# Editing a nanobody against a phosphohistidine phosphatase

The target is a phosphohistidine phosphatase from Entotheonella.

Target sequence: MELFLMRHGIAAKPQFYDSDRQRPLTDQGAQQHDRVIRILAPLIEPLDHLLTSPYTRARQTAEITAAALSCANPVEETDCLADDCSVDTVLHLLQQYPPSAHVLCVGHEPHMSHLSAVFLDGKGRSVISFQPGSVVSLAFRGHPQAGQGALRFFLQPAEVLLLAGQ

Starting nanobody, numbered sequentially along the chain: QVQLVESGGGLVQPGGSLRLSCAASRSISSFSVAGWYRQAPGKERESVASHISDGAILYADSVKGRFTISRDNAKNTVYLQMNSLKPEDTAVYYCTTREYNRGRLSWGQGTQVTVSS

Co-folded model of the target and the binder:
């Protein structure tokens, strides 16, 4: 499986929203994500499945991604990508997709860092931190398993935009 | 599938304004994305403006500050207000949508906008 783990884009400040779940991307955050994902398209396409946390900021990030990458399947919401979902629950979810699929998951910190660490070393002690809109690419021979991920890249929006400007 | 019908295109002088309309065959509240693409002769299609669910709005850098996307849920219509038009804005404009449970963008047939110098 080709697995991509992505943190949602830059979100509005919490004090302007009664519900954290409804807190959206800023206009600048949405525009930055659209620019970044279009630059990253050659590294990610083809994308078979796009899964997201149901939180507004994550869903919006996923919709921008799906539109930019011409994803053939609908964006799928899952609570497994919301905060506090166990690694074992995410592993079980990913087993429902073909082992050859290209799957992108949009979620939150610290969950994206924790999942990445479990897939890379099996222990979940992350030394990487996702900025909003960061993506890690992990390759597996079959379905994802702890300690079995091969890191292809970890890219953050600032570096992607800097390189594309040249 | 959803049917999209664009209108409001035409010939306009530089500095002029046009308002494009896109009538949808289904409730636009079911759309996770509604937007506009354009294609000039011999060029690739480009995204112009998109309304993402729950209020995120994207504009191409070339149109930002001049174009405004909006929608009217009661009329099932998406609008593109185009101000300060330039010859470079000459293109066929396509209404595009994505429903929450659909994979690909749906496309209208397009409406011609011509800005004559």
């Amino acid at each position: 499986m080709e697995l991509f783990l992505m943190r949602h884009g830059i979100a509005a400040k919490p004090q302007f929203y009664d519900s954290d779940r409804q807190r959206p991307l800023t206009d600048q955050g949405a525009q930055q994500h659209d620019r970044v994902i279009r630059i990253l398209a050659p590294l990610i396409e083809p994308l078979d499945h796009l899964l997201t946390s149901p939180y507004t900021r994550a869903r919006q990030t996923a919709e921008i991604t799906a539109a930019a990458l011409s994803c053939a399947n609908p964006v799928e919401e899952t609570d497994c990508l919301a905060d506090d979902c166990s690694v074992d629950t995410v592993l079980h979810l990913l087993q429902q997709y073909p082992p050859s699929a290209h799957v992108l998951c949009v979620g939150h910190e610290p969950h994206m860092s924790h999942l990445s660490a479990v897939f890379l070393d099996g222990k979940g002690r992350s030394v990487i931190s996702f900025q909003p809109g960061s993506v890690v690419s992990l390759a597996f021979r079959g379905h994802p398993q702890a300690g079995q991920g091969a890191l292809r890249f970890f890219l953050q929006p600032a570096e992607v935009l800097l390189l594309a400007g040249q | 599938q959803v049917q999209l019908v664009e209108s409001g295109g035409g010939l306009v002088q530089p500095g002029g304004s046009l308002r494009l309309s896109c009538a949808a065959s289904r409730s636009i509240s079911s759309f996770s994305v509604a937007g506009w693409y354009r294609q000039a002769p011999g060029k690739e299609r480009e995204s112009v403006a998109s309304h993402i669910s729950d209020g995120a709005i994207l504009y191409a850098d070339s149109v930002k500050g001049r174009f405004t996307i909006s929608r009217d849920n009661a009329k099932n219509t998406v609008y593109l207000q185009m101000n300060s038009l330039k010859p470079e804005d000459t293109a066929v404009y396509y209404c595009t949508t994505r429903e929450y449970n659909r994979g690909r963008l749906s496309w209208g047939q397009g409406t011609q906008v011509t800005v004559s110098s």

Every structure and outcome here is a model's prediction, untested by experiment.

## The three binding loops

Rank the binder edits p.Leu58Val + p.Arg102Ser against the starting design, our incumbent: which binds more strongly? The incumbent, by a wide predicted margin. In CDR2, Leu58 rests against the target's Ala30, Gln31 and Asp34, while Arg102 in CDR3 only grazes target Pro74. With both shortened, the model cannot place the binder reliably, and this round cannot say which edit is responsible.

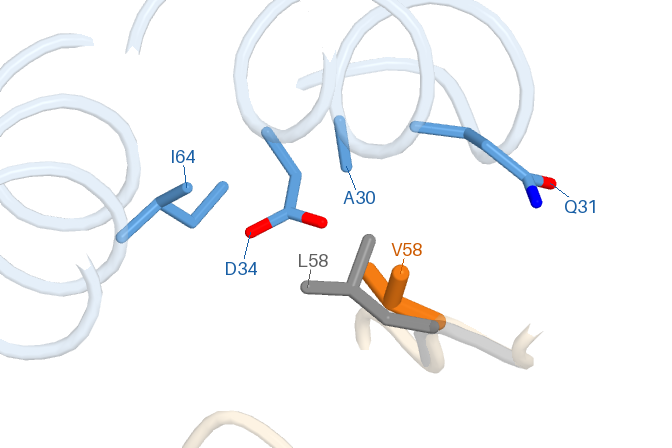
p.Leu58Val laid onto the incumbent's pose near target Ala30, Gln31, Asp34 and Ile64, with the old side chain gray, the new one orange and target residues blue. Throughout, dashed lines are the polar contacts of just the one model drawn; the text counts only contacts that most of the models share.

Where does p.Ser32Ile + p.Ala56Ser belong: stronger binder, weaker binder or no change? Much weaker, the model predicts. Ser32 in CDR1 hydrogen-bonds to target Glu63, which isoleucine's side chain cannot do. Ala56 in CDR2 lightly brushes target Asp27, Ala30 and Gln60, and serine makes that spot more polar. Either edit might explain why no dependable pose emerges.

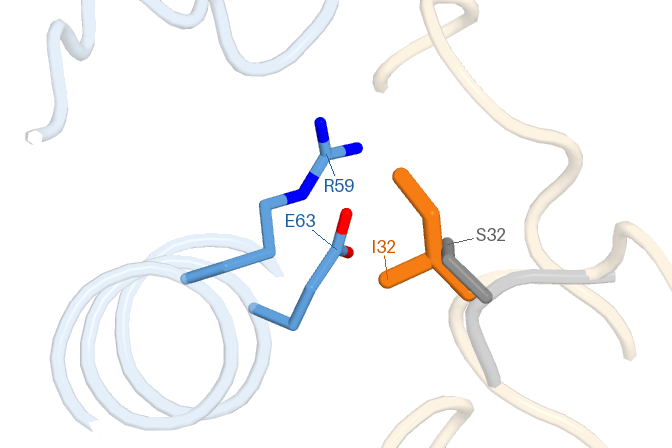
p.Ser32Ile laid onto the incumbent's pose, with target Arg59 and Glu63.

Would you keep p.Arg102Ser on its own, or drop it? Drop it; predicted binding suffers badly. The pose is again uncertain, and losing a faint touch on target Pro74 hardly explains that. This edit could account for the opening round by itself, leaving valine at binder position 58 unjudged.

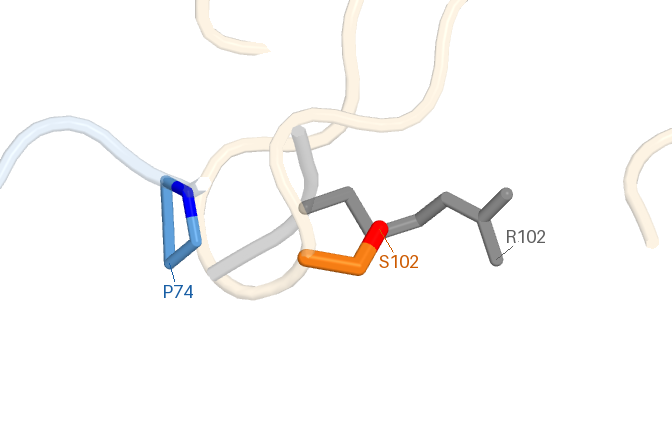
p.Arg102Ser beside target Pro74.

What is the binding outcome of p.Tyr59Phe? No meaningful shift is predicted, so the incumbent stays. This CDR2 residue makes a backbone hydrogen bond to target Gln31 both before and after the edit, which suggests its hydroxyl is dispensable.

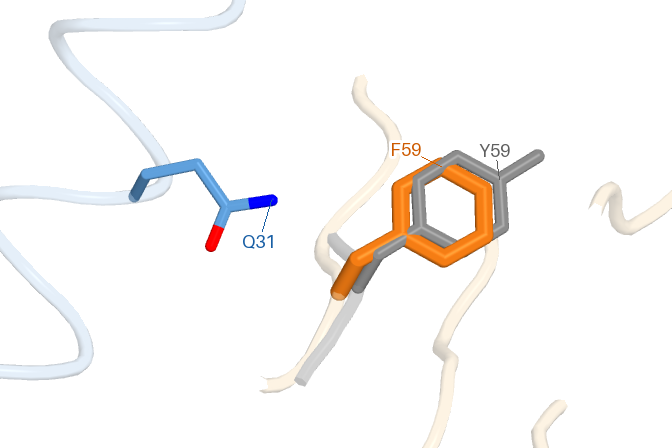
p.Tyr59Phe beside target Gln31.

Which binds more strongly, p.Leu58Ile or the incumbent? The variant is predicted to, and it becomes the incumbent. Isoleucine keeps leucine's contacts with target Ala30, Gln31 and Asp34 and also reaches Ile64. Elsewhere, the binder's framework gains hydrogen bonds, from Tyr37 to target Arg38 and from Asp61 to target Gln31. The side chain is no larger, so its different branching probably fits better between the target's helices.

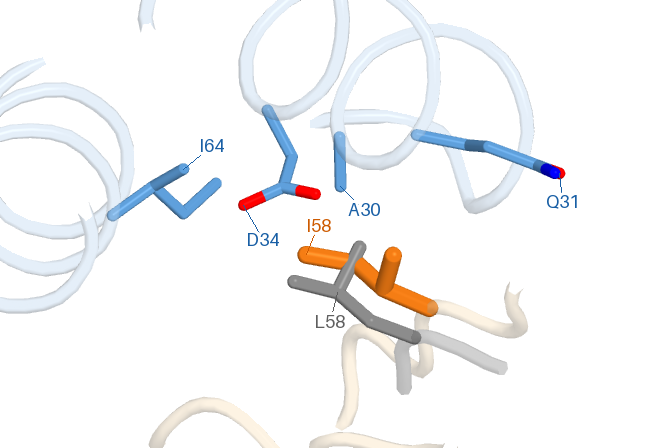
p.Leu58Ile among target Ala30, Gln31, Asp34 and Ile64.

With Ile58 in place, is p.Arg102Ser a stronger binder, a weaker one or unchanged? Weaker in the prediction, so Arg102 stays. Its slight contact with target Pro74 once more gives way to an uncertain pose. Arginine may help through its charge or by shaping the loop, but the contacts do not tell us.

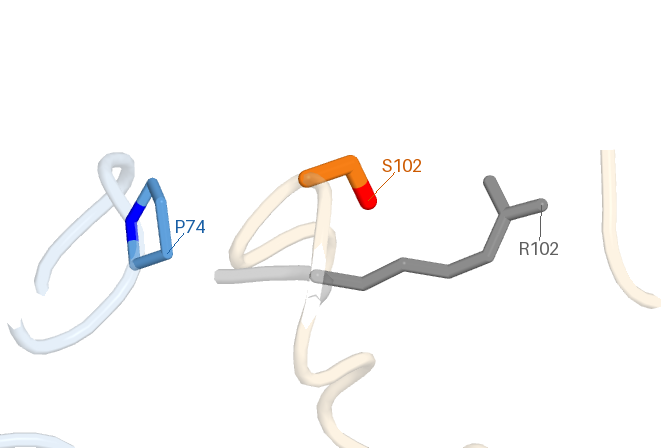
p.Arg102Ser beside target Pro74.

## The CDR2 tip and CDR3

Would you keep or drop p.Ser53Ile + p.Leu105Gln? Keep it; predicted binding improves, and both edits pass into the incumbent. Binder position 53 retains its backbone hydrogen bond to target Gln60. In CDR3, Gln105 skims target Ala67, as leucine did, and now Ser70 too. Binder Tyr100 gains hydrogen bonds to target Arg59 and Glu77, while binder Arg98 loses its salt bridge to target Glu63. The gain may come from this rearrangement, but neither edit can claim it alone.

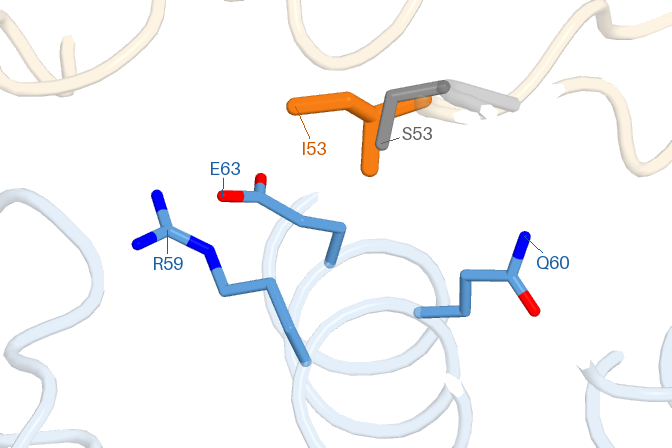
p.Ser53Ile near target Arg59, Gln60 and Glu63.

What does p.Ile53Gln + p.Arg104Phe do to binding? A reduction is predicted, and the pair is dropped. Gln53 preserves the backbone bond to target Gln60, and Phe104 in CDR3 sits more firmly against target Ala72 than arginine did. These contacts do not explain the decline, nor can we divide it between the edits.

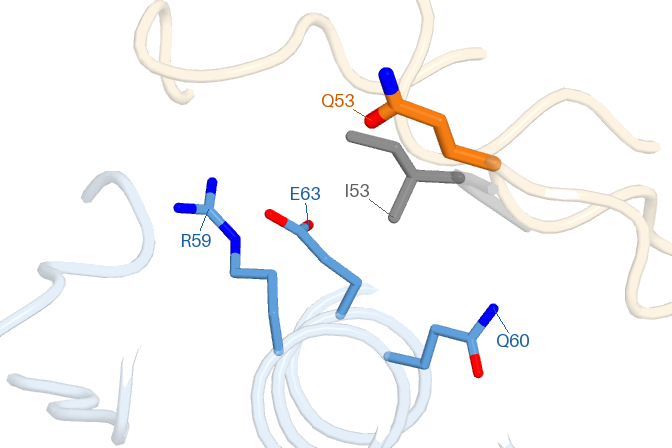
p.Ile53Gln near target Arg59, Gln60 and Glu63.

How does p.Ile52Asp + p.Tyr100Glu rank against the incumbent? The incumbent is predicted to bind far more strongly. Ile52 lies against target Gln60 and Ile64, while Tyr100 leans on target Arg59 and hydrogen-bonds to it and to Glu77. The variant has no reliable pose. It plausibly pays for trading nonpolar surface for negative charge near the target's Glu63 and Glu77, though either edit could dominate.

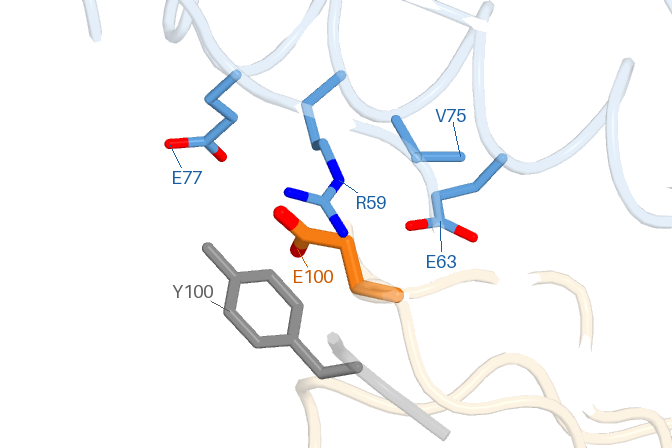
p.Tyr100Glu laid onto the incumbent's pose, with target Arg59, Glu63, Val75 and Glu77.

Into which bin does p.Gly103Asp go: stronger, weaker or no change? Far weaker, by prediction. Gly103 in CDR3 just meets the target loop from Cys71 to Pro74, and with aspartate the model finds no convincing placement. There may be little room for a side chain, or CDR3 may need glycine's backbone freedom.

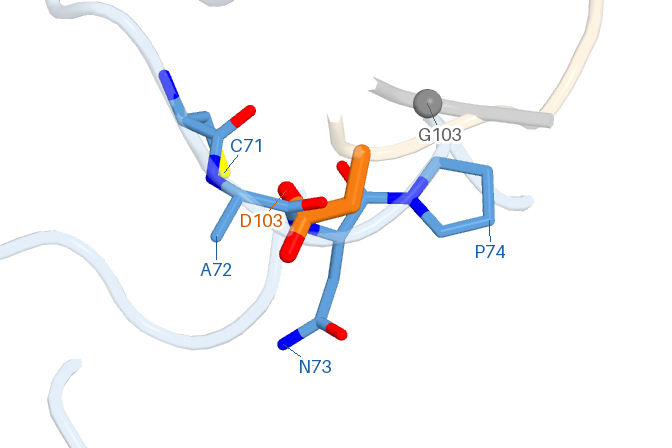
p.Gly103Asp laid onto the incumbent's pose, with target Cys71, Ala72, Asn73 and Pro74.

## The flank of CDR2 and the edge of CDR3

Is p.Ala56Leu one to keep or to drop? Keep it; binding is predicted to improve, making this the incumbent. Alanine only brushed target Asp27, Ala30 and Gln60, whereas leucine settles against Leu25, Ala30 and Gln60, probably filling an underused nonpolar space. Binder Ile53 now rests on target Arg59 and Gln60, and binder Asp54 forms a salt bridge with that arginine, which binder Tyr100 releases.

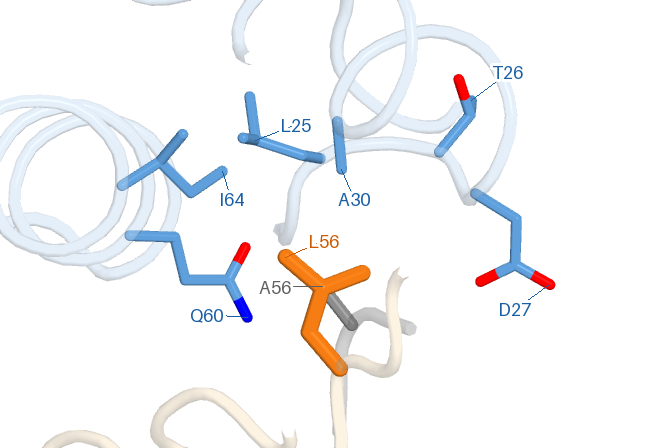
p.Ala56Leu among target Leu25, Thr26, Asp27, Ala30, Gln60 and Ile64.

What is the outcome for p.Ile57Thr? A large predicted reduction in binding. Ile57 has no lasting contact with the target, yet the variant's placement becomes uncertain. The contacts offer no explanation; perhaps isoleucine supports CDR2 between its neighbours Leu56 and Ile58.

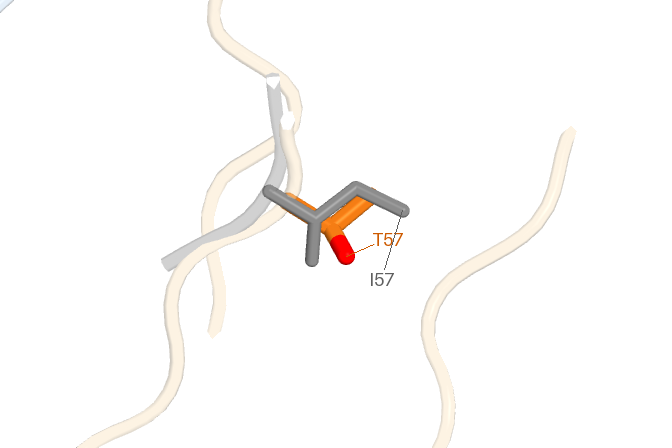
p.Ile57Thr laid onto the incumbent's pose, with no target residue close enough to draw.

Rank p.Arg104Gln against the incumbent: which binds more strongly? Neither; they look equivalent in the prediction, and Arg104 stays. Glutamine sits closer against target Ala72 than arginine does, to no evident benefit. A positive charge seems unnecessary at this position.

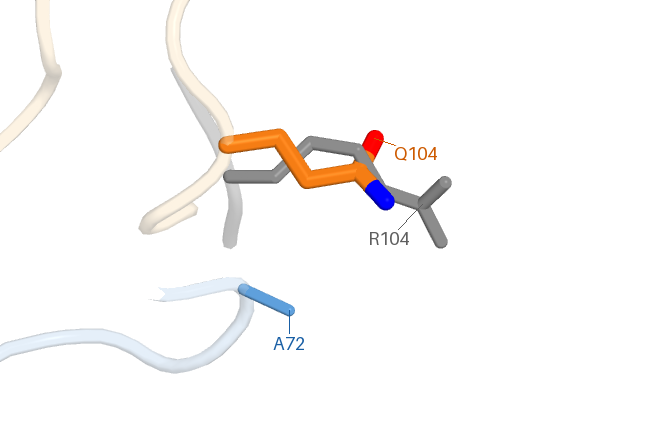
p.Arg104Gln beside target Ala72.

How would you sort p.Gly103Gln: stronger, weaker or unchanged? Weaker, says the model. Glycine skims target Ala72, Asn73 and Pro74, but glutamine keeps only the touch on Pro74, and binder Val33 loses contact with target Glu63. Since a neutral replacement also does harm, charge alone is unlikely to explain the aspartate result. Glycine's small size or flexibility fits both.

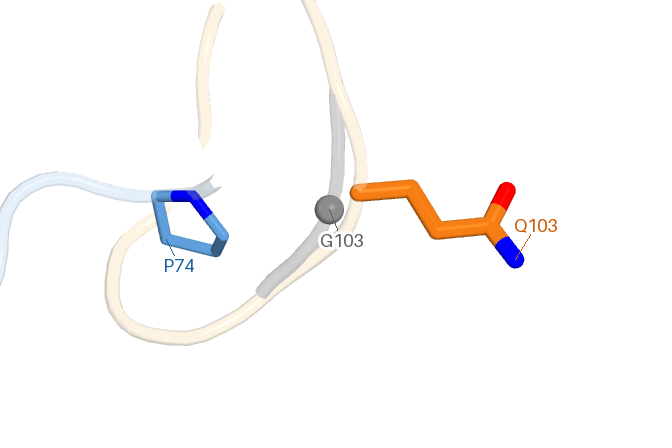
p.Gly103Gln beside target Pro74.

Would you keep p.Ala34Met + p.Ile57Thr? Drop it; predicted binding suffers. Neither binder position 34, in CDR1, nor 57 holds a steady target contact before or after, yet binder Asp54 loses its salt bridge to target Arg59. The effect is presumably indirect. Thr57 was already unfavorable alone, so we cannot blame Met34.

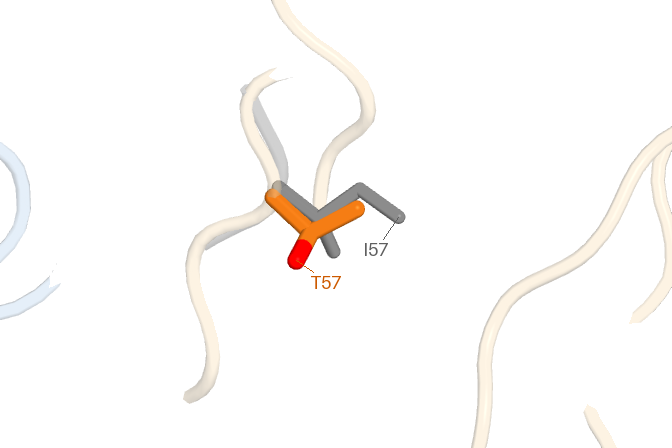
p.Ile57Thr, with no target residue close enough to draw.

## CDR2 beside the target's Gln60

What happens to binding with p.Ile53Phe + p.Asp54Asn? An improvement is predicted, and the pair enters the incumbent. Phenylalanine keeps the backbone bond to target Gln60 and the contacts with Arg59 and Gln60, then extends to Glu63. Asn54 gives up aspartate's salt bridge to target Arg59 and its close fit against Thr56, only grazing Thr56 and Gln60. A broad ring lying over long polar side chains may outweigh that loss, but the edits are not tested separately.

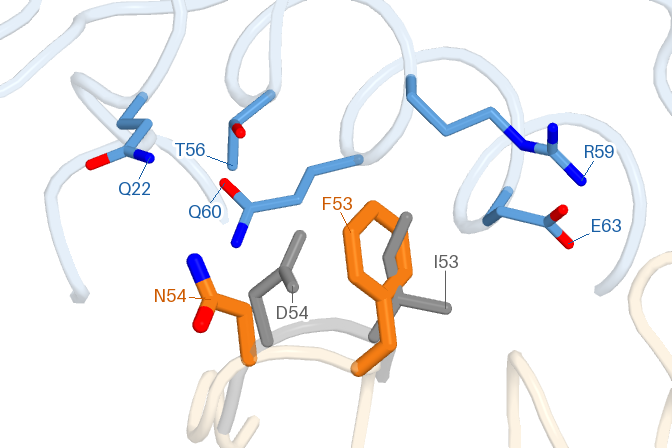
p.Ile53Phe + p.Asp54Asn near target Gln22, Thr56, Arg59, Gln60 and Glu63.

Which ranks higher for binding, p.Asn54Thr or the incumbent? The incumbent, by a large predicted margin. Threonine turns a light touch on target Gln60 into a hydrogen bond, but binder Phe53 loses its backbone bond to that residue and binder Val33 leaves target Glu63. Unlike aspartate and asparagine, threonine branches right beside the backbone, which may distort the CDR2 turn.

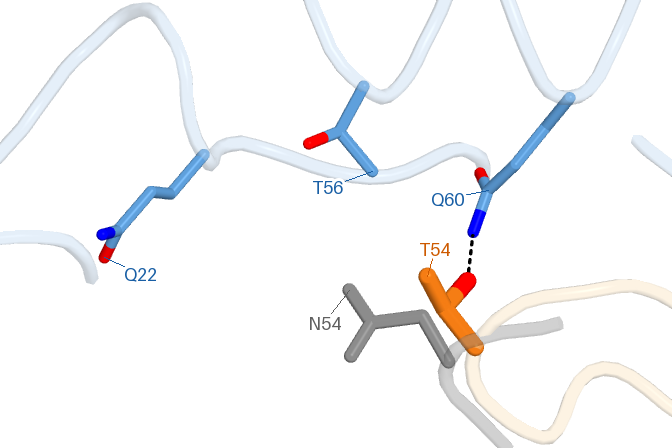
p.Asn54Thr near target Gln22, Thr56 and Gln60.

Does p.Ile52Ala make a stronger binder, a weaker one or no difference? A much weaker one is predicted. Isoleucine fits against target Gln60 and Ile64, and trimming it to a methyl group leaves no trustworthy pose. Nonpolar bulk seems necessary here, which also agrees with the earlier pair containing Asp52.

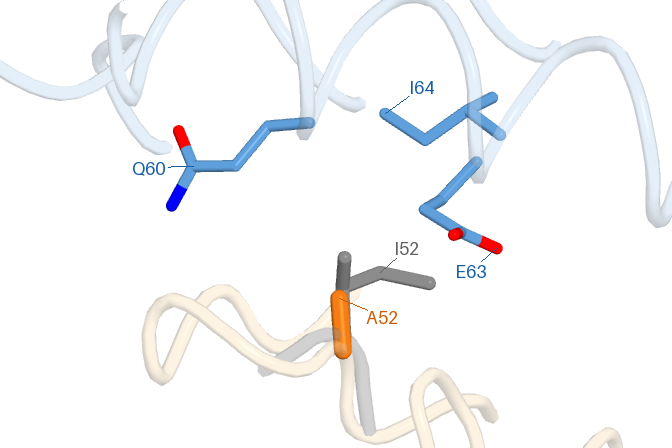
p.Ile52Ala laid onto the incumbent's pose, with target Gln60, Glu63 and Ile64.

## The whole interface

The best design overall carries p.Ser53Phe + p.Asp54Asn + p.Ala56Leu + p.Leu58Ile + p.Leu105Gln. It is predicted to bind far more strongly than the start, with a confidently modelled interface.

Final sequence: QVQLVESGGGLVQPGGSLRLSCAASRSISSFSVAGWYRQAPGKERESVASHIFNGLIIYADSVKGRFTISRDNAKNTVYLQMNSLKPEDTAVYYCTTREYNRGRQSWGQGTQVTVSS

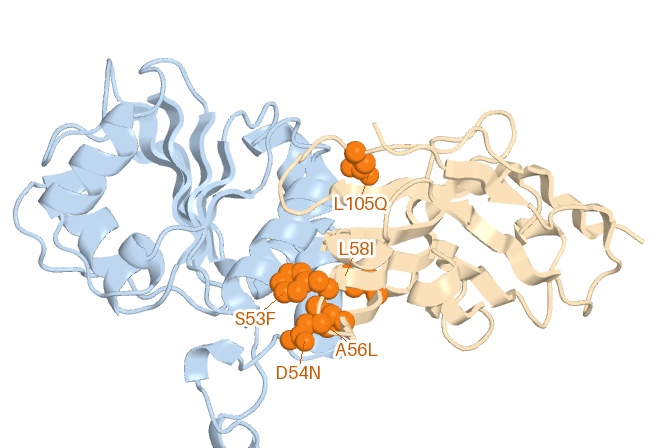
The final complex, with the target pale blue, the binder pale orange and side chains that differ from the start as orange spheres.

What does this target want from a binder? The predictions favor a nonpolar CDR2 face spanning the target helices that bear Ala30 to Asp34 and Arg59 to Ile64. That means Ile52 against target Gln60 and Ile64, a leucine-sized group at 56 reaching target Leu25, and isoleucine's shape at 58. An aromatic ring at binder position 53 is favored too, with evidence only alongside Asn54.

Polar contacts surround that face. Binder positions 53 and 59 make backbone bonds to target Gln60 and Gln31. Binder Ser32 hydrogen-bonds to target Glu63, with Val33 resting beside it, and framework Tyr37 and Asp61 pair with target Arg38 and Arg35. Binder Arg98 lies along target Ala66 and Ala67 and bonds to the backbone of Cys71 and Asn73.

The predictions also favor retaining the binder's Ile57, Arg102 and Gly103, however little they touch the target, while tolerating Phe59 or Gln104. They argue against shrinking Ile52, placing threonine at 54 or 57, putting serine at 102, or adding a side chain at 103.